Designing an antibody against the JetD C-terminal domain

The antibody Fv studied here covers a patch of helices and loops on the Wadjet protein JetD C-terminal domain-containing protein from a Gammaproteobacteria bacterium. This surface mixes hydrophobic side chains with polar and charged groups. All structures and binding effects are predicted by computer, not measured.

Target sequence: MIKLTYWGDIDADGFFILNEVRKYAPAITSFMMDRAVLELYQSPMVMENHTLALKELTLLTEQEYELYKSLNTGLFSGNRLEQEKIPLQYVQTQLRQWICETQ

Starting antibody: VH: EVQLVESGGGLVQPGRSLRLSCAASGFTLSSYAVHWVRQAPGKGLEWVSGIYAGGGNTDYADSVKGRFTISRDNAKNSLYLQMNSLRAEDTALYYCAKTDVGSSRKFTLSYYWGQGTLVTVSS VL: DIQMTQSPSSLSASVGDRVTITCRASQSIGDYLNWFQHKPGKAPKLLIYGASNLASGVPSRFSGSGSGTDFTLTISSLQPEDFATYYCQQFNPNRPWTFGQGTKLEIK

The predicted pose of the binder on its target:
């Protein structure tokens, strides 16, 4: 069985895309789109598209939805973390862990 | 139950220092953005400083930059405001506050405030 | 920083009156605006969040409207417990919180 994971920017659009992909790949997981990553890499976060309006995004997990909901409330120093702003060494460590866990 | 309790206020001479504390219970302080807001006698509310979740990023009102330092002690679940070079205009009731968006998928917003601690800067 | 200007600074009204308080932001804040009620000796109480959403436990006589730079708080039929000072607050995540100067609502 092929194991799929989605890695996007941590922002409202990234979670929207994850929700839409899950309509076709219900078992797909998210990769490095969690609170731990944001807490480590707040400095390179930026602010885009300011709105309090929430989409239902019923296919997100509770943890994914909690992060989506909190992006625009000032919990972190921005509302968007671009994938490219995460140090390569950290990405490599997390990817190795994911490979080990899915085998 | 979420609670915020401020302490450390008092009477202090201009140019001196004072440290305020905010003890949090019912939630993990480092998981939320937490703020200091003050109200001078006969005046409105003024935001003073905030500290963001996790990483310890901070921000300050222009009126206090360079004189005040916000910090957090995760082991004690407490927020601090170190106030140096105090001035008469720093006389105020100081609150700590946090924003809560609730745990449900329905968006709600609420704020938790402490009771405030009074700082009087006077010769 | 974003400046928040309330109007009027104070007003007198009678129980049963309709009251309108306005708030203007110096630049667009979208819908990132709260209204608070503040009584002496108590912590501020959230009335309206996100410009127009009624906070939990707040009576339906309170309502808010506006977006961008111009916002309004309305009390449709003033009650004795509504005499207080009212503050608007912007909370755009990019910016420090900023409060309006307050509107003191007094009994006539």
């Amino acid at each position: 069985m092929i194991k799929l994971t989605y890695w996007g920017d941590i922002d409202a659009d990234g979670f929207f895309i994850l929700n839409e992909v899950r309509k076709y790949a219900p078992a797909i997981t998210s990769f490095m789109m969690d609170r731990a990553v944001l807490e480590l890499y707040q400095s390179p976060m930026v602010m885009e598209n300011h709105t309090l309006a929430l989409k239902e995004l019923t296919l997100l997990t509770e943890q994914e939805y909690e992060l989506y909901k909190s992006l625009n409330t000032g919990l972190f120093s921005g509302n968007r973390l671009e994938q490219e702003k995460i140090p390569l060494q950290y990405v490599q460590t997390q990817l190795r862990q994911w490979i080990c866990e899915t085998q | 139950e979420v609670q915020l309790v401020e302490s450390g206020g008092g009477l202090v001479q201009p140019g001196r220092s004072l440290r305020l504390s905010c003890a949090a219970s019912g939630f993990t302080l480092s998981s939320y953005a937490v703020h200091w807001v003050r109200q001078a006698p006969g005046k409105g509310l003024e935001w003073v400083s905030g500290i963001y979740a996790g990483g310890g990023n901070t921000d300050y009102a222009d009126s206090v930059k360079g004189r005040f330092t916000i910090s957090r002690d995760n082991a004690k679940n407490s927020l601090y405001l170190q106030m140096n070079s105090l001035r008469a205009e720093d006389t105020a009731l100081y609150y700590c506050a946090k924003t809560d968006v609730g745990s449900s998928r329905k968006f709600t917003l609420s704020y938790y405030w402490g009771q405030g601690t009074l700082v009087t800067v006077s010769s | 920083d974003i400046q928040m200007t309330q109007s009027p600074s104070s007003l007198s009204a009678s129980v049963g009156d309709r009251v309108t308080i306005t708030c203007r932001a110096s630049q667009s804040i979208g819908d990132y605006l709260n209204w608070f009620q503040h009584k002496p000796g108590k912590a501020p109480k959230l009335l309206i969040y996100g410009a127009s959403n009624l906070a939990s436990g707040v009576p339906s006589r309170f309502s808010g409207s506006g977006s961008g730079t111009d916002f309004t708080l309305t009390i449709s039929s003033l009650q004795p417990e509504d005499f207080a000072t009212y503050y608007c607050q912007q909370f755009n995540p990019n910016r420090p919180w900023t409060f309006g100067q307050g509107t003191k609502l007094e009994i006539k």

Numbering is sequential along each chain, without an antibody numbering scheme. Each round is compared with the template, the best design so far.

Round 1. How do heavy-chain serine 103 to valine and arginine 105 to valine affect complex formation? Result: it is predicted to be strongly disfavoured. Ser103 only grazes the target, whereas Arg105 hydrogen-bonds to the backbone of target Leu57, Leu60 and Tyr65 and forms a salt bridge with Glu62. Losing that network may be costly, but the variant has no reliable pose to inspect.

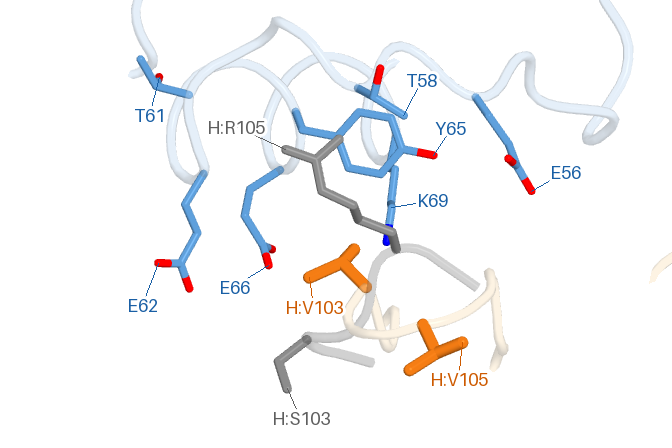
Heavy-chain serine 103 and arginine 105 to valine near target Glu62, Tyr65 and Lys69, with old side chains gray, new ones orange and target residues blue. In every panel, a dashed line is a polar contact in that particular model; the description keeps to bonds found in a majority of the models.

Round 2. Does light-chain asparagine 94 to threonine make the antibody bind better? Result: yes, predicted binding goes up, and this becomes the template. Both side chains rest against target Met47. Threonine's methyl group may suit that nonpolar neighbour, though the contacts show no clear difference.

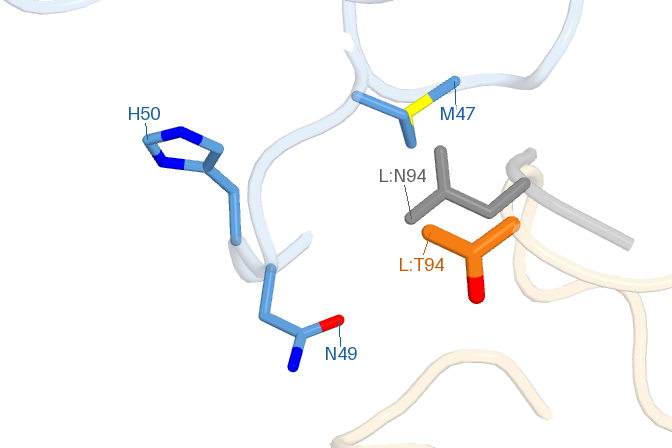
Light-chain asparagine 94 to threonine beside target Met47, Asn49 and His50.

Round 3. What is the binding outcome of light-chain aspartate 31 to asparagine with threonine 94 to leucine? Result: predicted binding is impaired. Asn31 lacks the aspartate's hydrogen bond to the backbone of target Leu52, while Leu94 still meets Met47. Heavy-chain Arg105 also loses its salt bridge. Either substitution could be responsible.

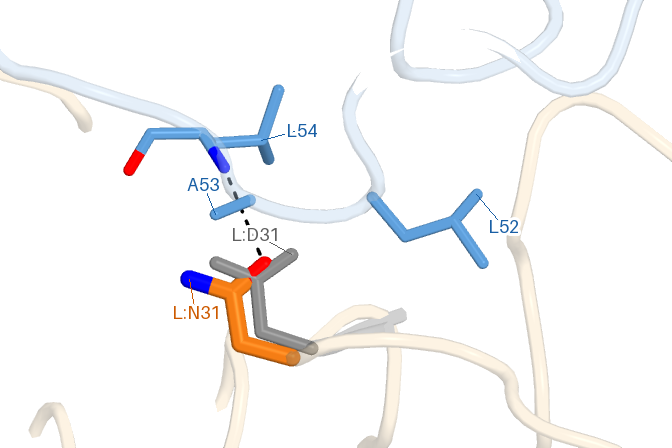
Light-chain aspartate 31 to asparagine near target Leu52, with the old binder overlaid on the new pose.

Round 4. Should we expect light-chain tyrosine 32 to lysine to boost binding? Result: no, expect a decline. The tyrosine lies against target His50, Leu52 and Asn72 and hydrogen-bonds to the Asn72 backbone. Lysine merely brushes Asn72, and light-chain Phe91 loses contact with Leu52. A slender chain probably covers this patch less well than the ring.

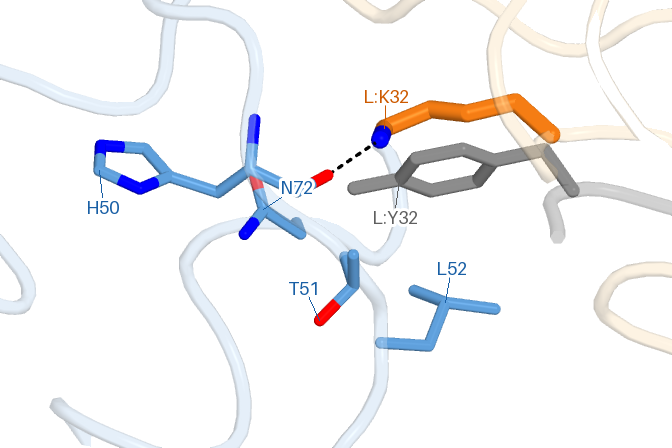
Light-chain tyrosine 32 to lysine among target His50, Leu52 and Asn72.

Round 5. Is the target bound more or less tightly after heavy-chain arginine 105 to valine alone? Result: far less tightly, in the prediction. Valine touches target Glu62 but cannot make the salt bridge or the hydrogen bonds to Leu57 and Leu60. Packing on Tyr65 goes too, and contacts shift elsewhere. Arginine's reach and hydrogen-bond donors appear to matter.

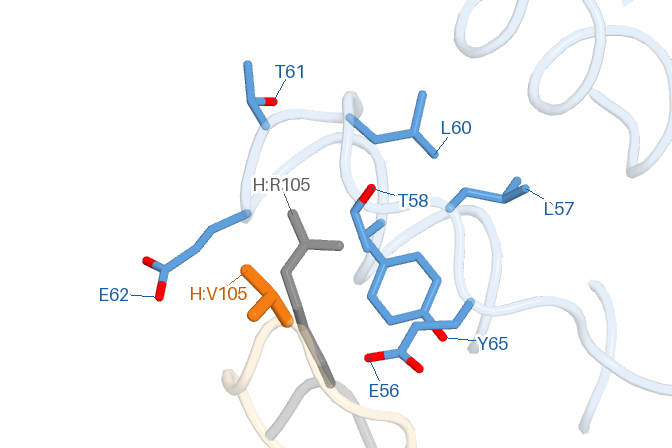
Heavy-chain arginine 105 to valine near target Leu57, Leu60, Glu62 and Tyr65.

Round 6. Is light-chain tyrosine 32 to isoleucine expected to enhance or reduce affinity? Result: it is expected to reduce it. Isoleucine keeps only the contact with target His50, and light-chain Phe91 again leaves Leu52. Hydrophobicity alone seems unable to replace tyrosine's span and its hydrogen bond to Asn72.

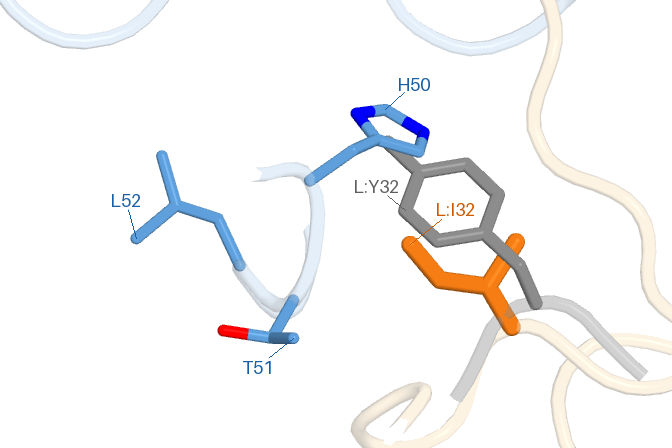
Light-chain tyrosine 32 to isoleucine near target His50 and Leu52, with the old binder overlaid on the new pose.

Round 7. How do heavy-chain glycine 54 to tryptophan and valine 101 to isoleucine affect complex formation? Result: it is predicted to be favoured, and both enter the template. Where glycine hardly reaches the target, tryptophan spreads across Arg35, Leu38, Glu39, Leu67 and Phe76. Ile101 keeps valine's contacts with target Lys69 and Thr73, adds Ser70 and Leu75, and bonds through its backbone to Lys69. Both plausibly bury more surface, but their shares cannot be separated.

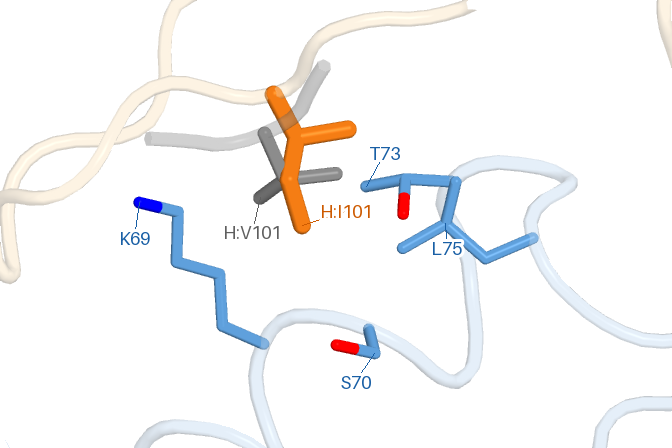
Heavy-chain valine 101 to isoleucine against target Lys69, Ser70, Thr73 and Leu75.

Round 8. Do heavy-chain serine 31 to tyrosine and alanine 33 to valine improve binding? Result: no, predicted binding is much worse. Tyr31 gains packing and a hydrogen bond with target Arg35, and Val33 touches Leu75 as alanine does. However, heavy-chain Ile101 loses target Thr73, and heavy-chain Asn57 loses a hydrogen bond to target Ser43. The extra bulk may unsettle neighbouring loops.

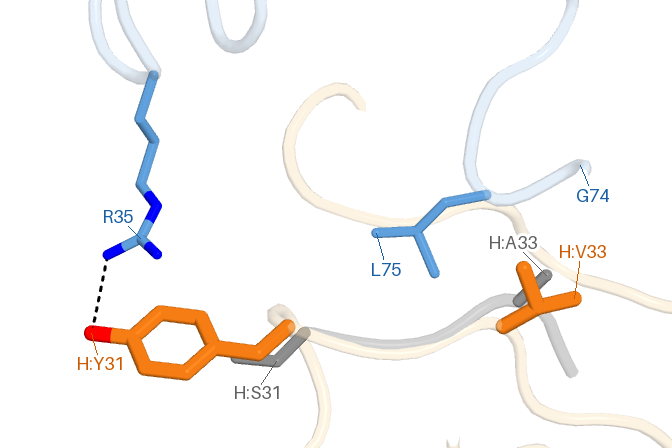
Heavy-chain serine 31 to tyrosine and alanine 33 to valine near target Arg35 and Leu75.

Round 9. What is the outcome of heavy-chain tryptophan 54 to glutamine with arginine 105 to tryptophan? Result: predicted binding is severely impaired. The pair removes both the broad ring over target Leu38 and Phe76 and the side chain that bonds to the Leu57 and Leu60 backbone. No trustworthy pose emerges, so the cause stays unresolved.

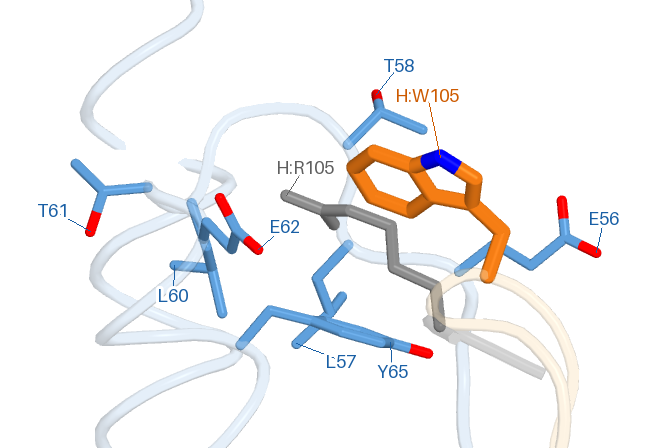
Heavy-chain arginine 105 to tryptophan near target Leu57, Leu60 and Tyr65.

Round 10. Should we expect a boost from heavy-chain threonine 99 to asparagine with arginine 105 to lysine? Result: no, expect a steep decline. Asn99 trades packing on target Leu75 for a hydrogen bond to the Thr73 backbone. Lys105 holds on to target Tyr65 but loses the bonds to Leu57 and Leu60. Positive charge alone may not replace arginine's forked tip, although position 99 could also be responsible.

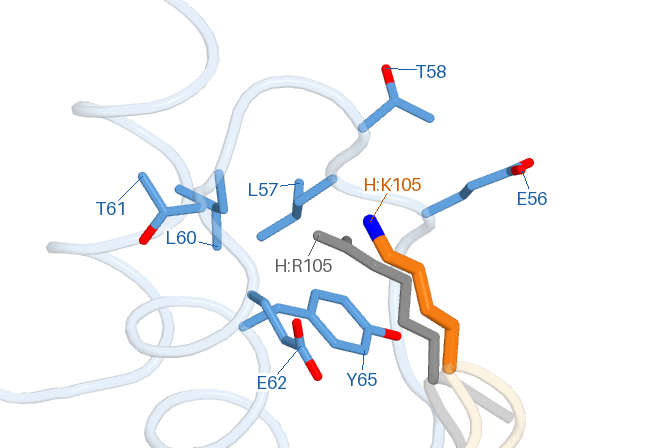
Heavy-chain arginine 105 to lysine near target Leu57, Leu60 and Tyr65.

Round 11. Is the target bound more or less tightly after heavy-chain threonine 99 to isoleucine? Result: less tightly, as modelled. Threonine sits against target Leu75, while isoleucine loses that contact and only skims Thr73. Since asparagine also loses Leu75, threonine's compact shape may be what fits.

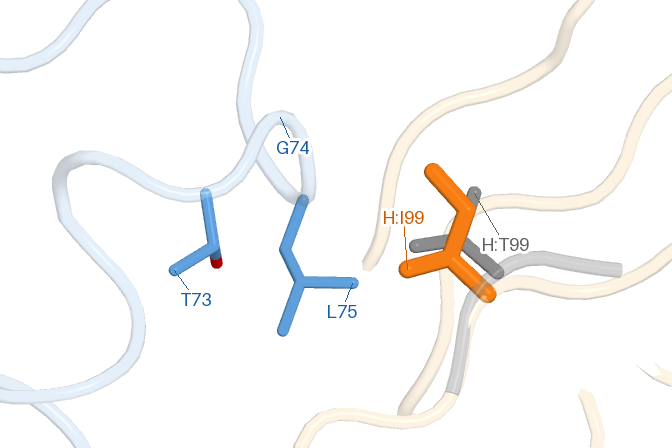
Heavy-chain threonine 99 to isoleucine beside target Thr73, Gly74 and Leu75.

Round 12. Is heavy-chain arginine 105 to asparagine expected to enhance or reduce affinity? Result: it is expected to reduce it sharply. No dependable pose is found. Asparagine can donate hydrogen bonds, but it is uncharged and probably too short to reach the backbone of target Leu57 and Leu60.

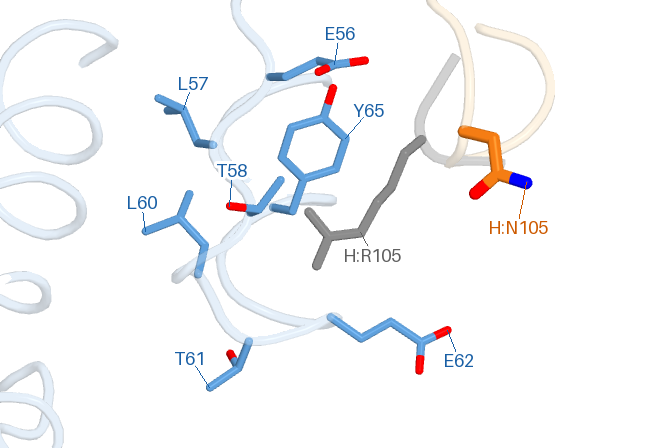
Heavy-chain arginine 105 to asparagine near target Leu57, Leu60 and Tyr65.

Round 13. How do heavy-chain asparagine 57 to leucine and light-chain aspartate 31 to threonine affect complex formation? Result: it is predicted to be favoured, and both join the template. Leu57 packs against target Gln42 and Ser43, giving up a hydrogen bond to Ser43 and contact with Ser77. Thr31 lets go of target Leu52. Meanwhile heavy-chain Leu109 and light-chain Phe91 settle on target Thr73, so the gain may come from repacking across the interface.

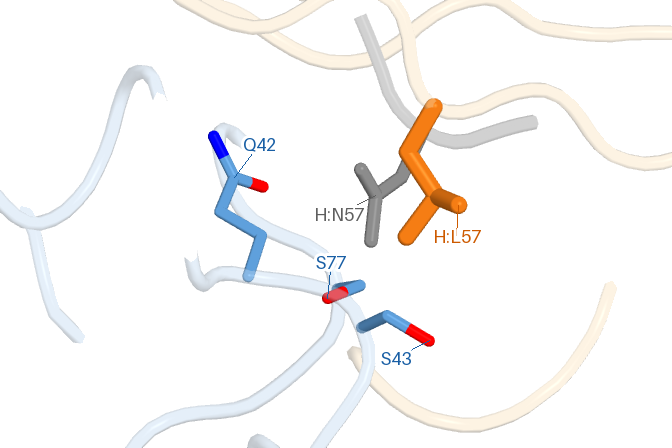
Heavy-chain asparagine 57 to leucine beside target Gln42, Ser43 and Ser77.

Round 14. Does light-chain phenylalanine 91 to methionine make the antibody bind better? Result: no, it is predicted to bind far worse. Both side chains touch target Thr73, so the contacts do not explain the drop. The rigid ring may brace the surrounding loops in a way that flexible methionine cannot.

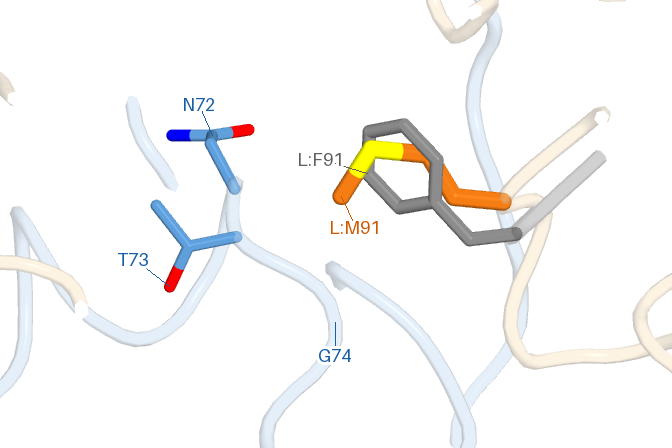
Light-chain phenylalanine 91 to methionine near target Asn72 and Thr73.

Round 15. What is the outcome of heavy-chain tyrosine 32 to phenylalanine with light-chain phenylalanine 91 to serine? Result: predicted binding is greatly impaired. Phe32 keeps target Leu75, but Ser91 makes no lasting contact. Heavy-chain Thr99 and Ile101 lose target Leu75, and Leu109 loses Thr73. This fits a bracing role for Phe91, without ruling out an effect of the heavy-chain substitution.

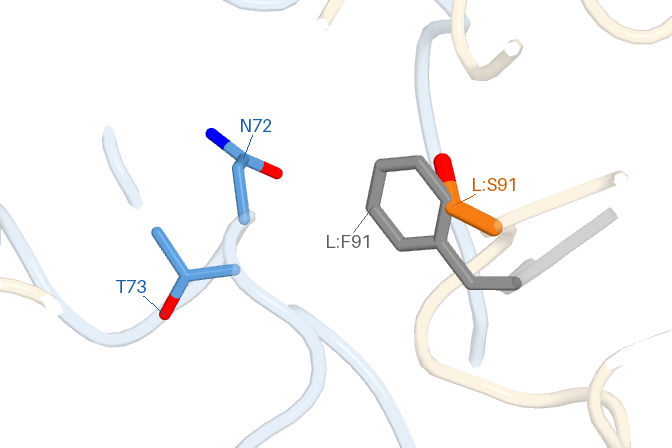
Light-chain phenylalanine 91 to serine near target Asn72 and Thr73.

Round 16. Should we expect a boost from light-chain tyrosine 32 to arginine with threonine 94 to proline? Result: yes, a boost is predicted, and both enter the template. Arg32 keeps tyrosine's contact with target Met47 and its hydrogen bond to Asn72. It drops a bond to Asn79 but adds Leu52 packing and a bond to the His50 backbone. Pro94 leaves target Val46 and Met47, while light-chain Pro93 gains Ser77. Arginine's flat, donor-rich tip may offer what lysine and isoleucine lack, though proline could contribute by stiffening its loop.

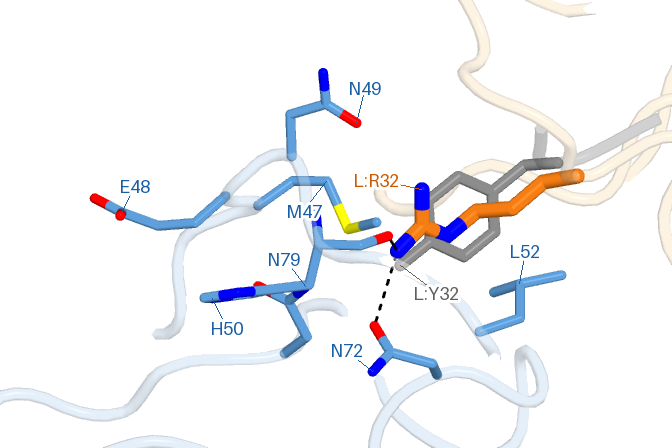
Light-chain tyrosine 32 to arginine among target Met47, His50, Leu52 and Asn72.

Round 17. Is the target bound more or less tightly after heavy-chain alanine 33 to valine with light-chain proline 94 to arginine? Result: far less tightly, by prediction. In the template, Ala33 meets target Leu75 and Pro94 just brushes Ser77. The variant has no credible pose. Val33 also features in round 8, which suggests crowding, but it is never tested alone.

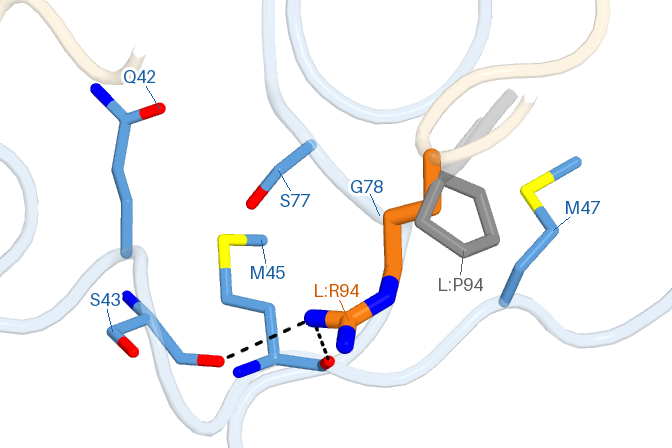
Light-chain proline 94 to arginine near target Met47, Ser77 and Gly78.

The best design is the template from round 16, predicted to bind far better than the start and with a confidently modelled interface. It carries heavy-chain Trp54, Leu57 and Ile101 and light-chain Thr31, Arg32 and Pro94.

Final antibody: VH: EVQLVESGGGLVQPGRSLRLSCAASGFTLSSYAVHWVRQAPGKGLEWVSGIYAWGGLTDYADSVKGRFTISRDNAKNSLYLQMNSLRAEDTALYYCAKTDIGSSRKFTLSYYWGQGTLVTVSS VL: DIQMTQSPSSLSASVGDRVTITCRASQSIGTRLNWFQHKPGKAPKLLIYGASNLASGVPSRFSGSGSGTDFTLTISSLQPEDFATYYCQQFNPPRPWTFGQGTKLEIK

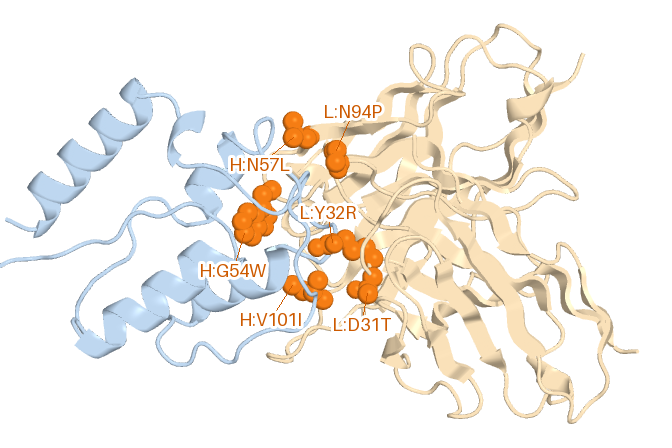
The final complex, with the target pale blue, the binder pale orange and side chains that differ from the start as orange spheres.

For this target, the predictions favor close packing around its Thr73, Leu75 and Phe76. The heavy chain supplies this with aromatic Tyr32 and Tyr52, compact Ala33, Ala53 and Thr99, and hydrophobic Ile101, Phe107 and Leu109, while light-chain Phe91 adds a ring at Thr73. The favored designs also place a large aromatic at heavy-chain 54, over target Leu38 and Leu67, and leucine at heavy-chain 57, although each arrives with a partner substitution.

At the polar sites, the predictions favor arginine at heavy-chain 105, reaching the backbone of the target's loop, and arginine or tyrosine at light-chain 32, combining packing with a hydrogen bond to target Asn72. They argue against replacing Arg105 or Phe91, enlarging Thr99, or putting lysine or isoleucine at light-chain 32, and, less certainly, against enlarging heavy-chain Ala33.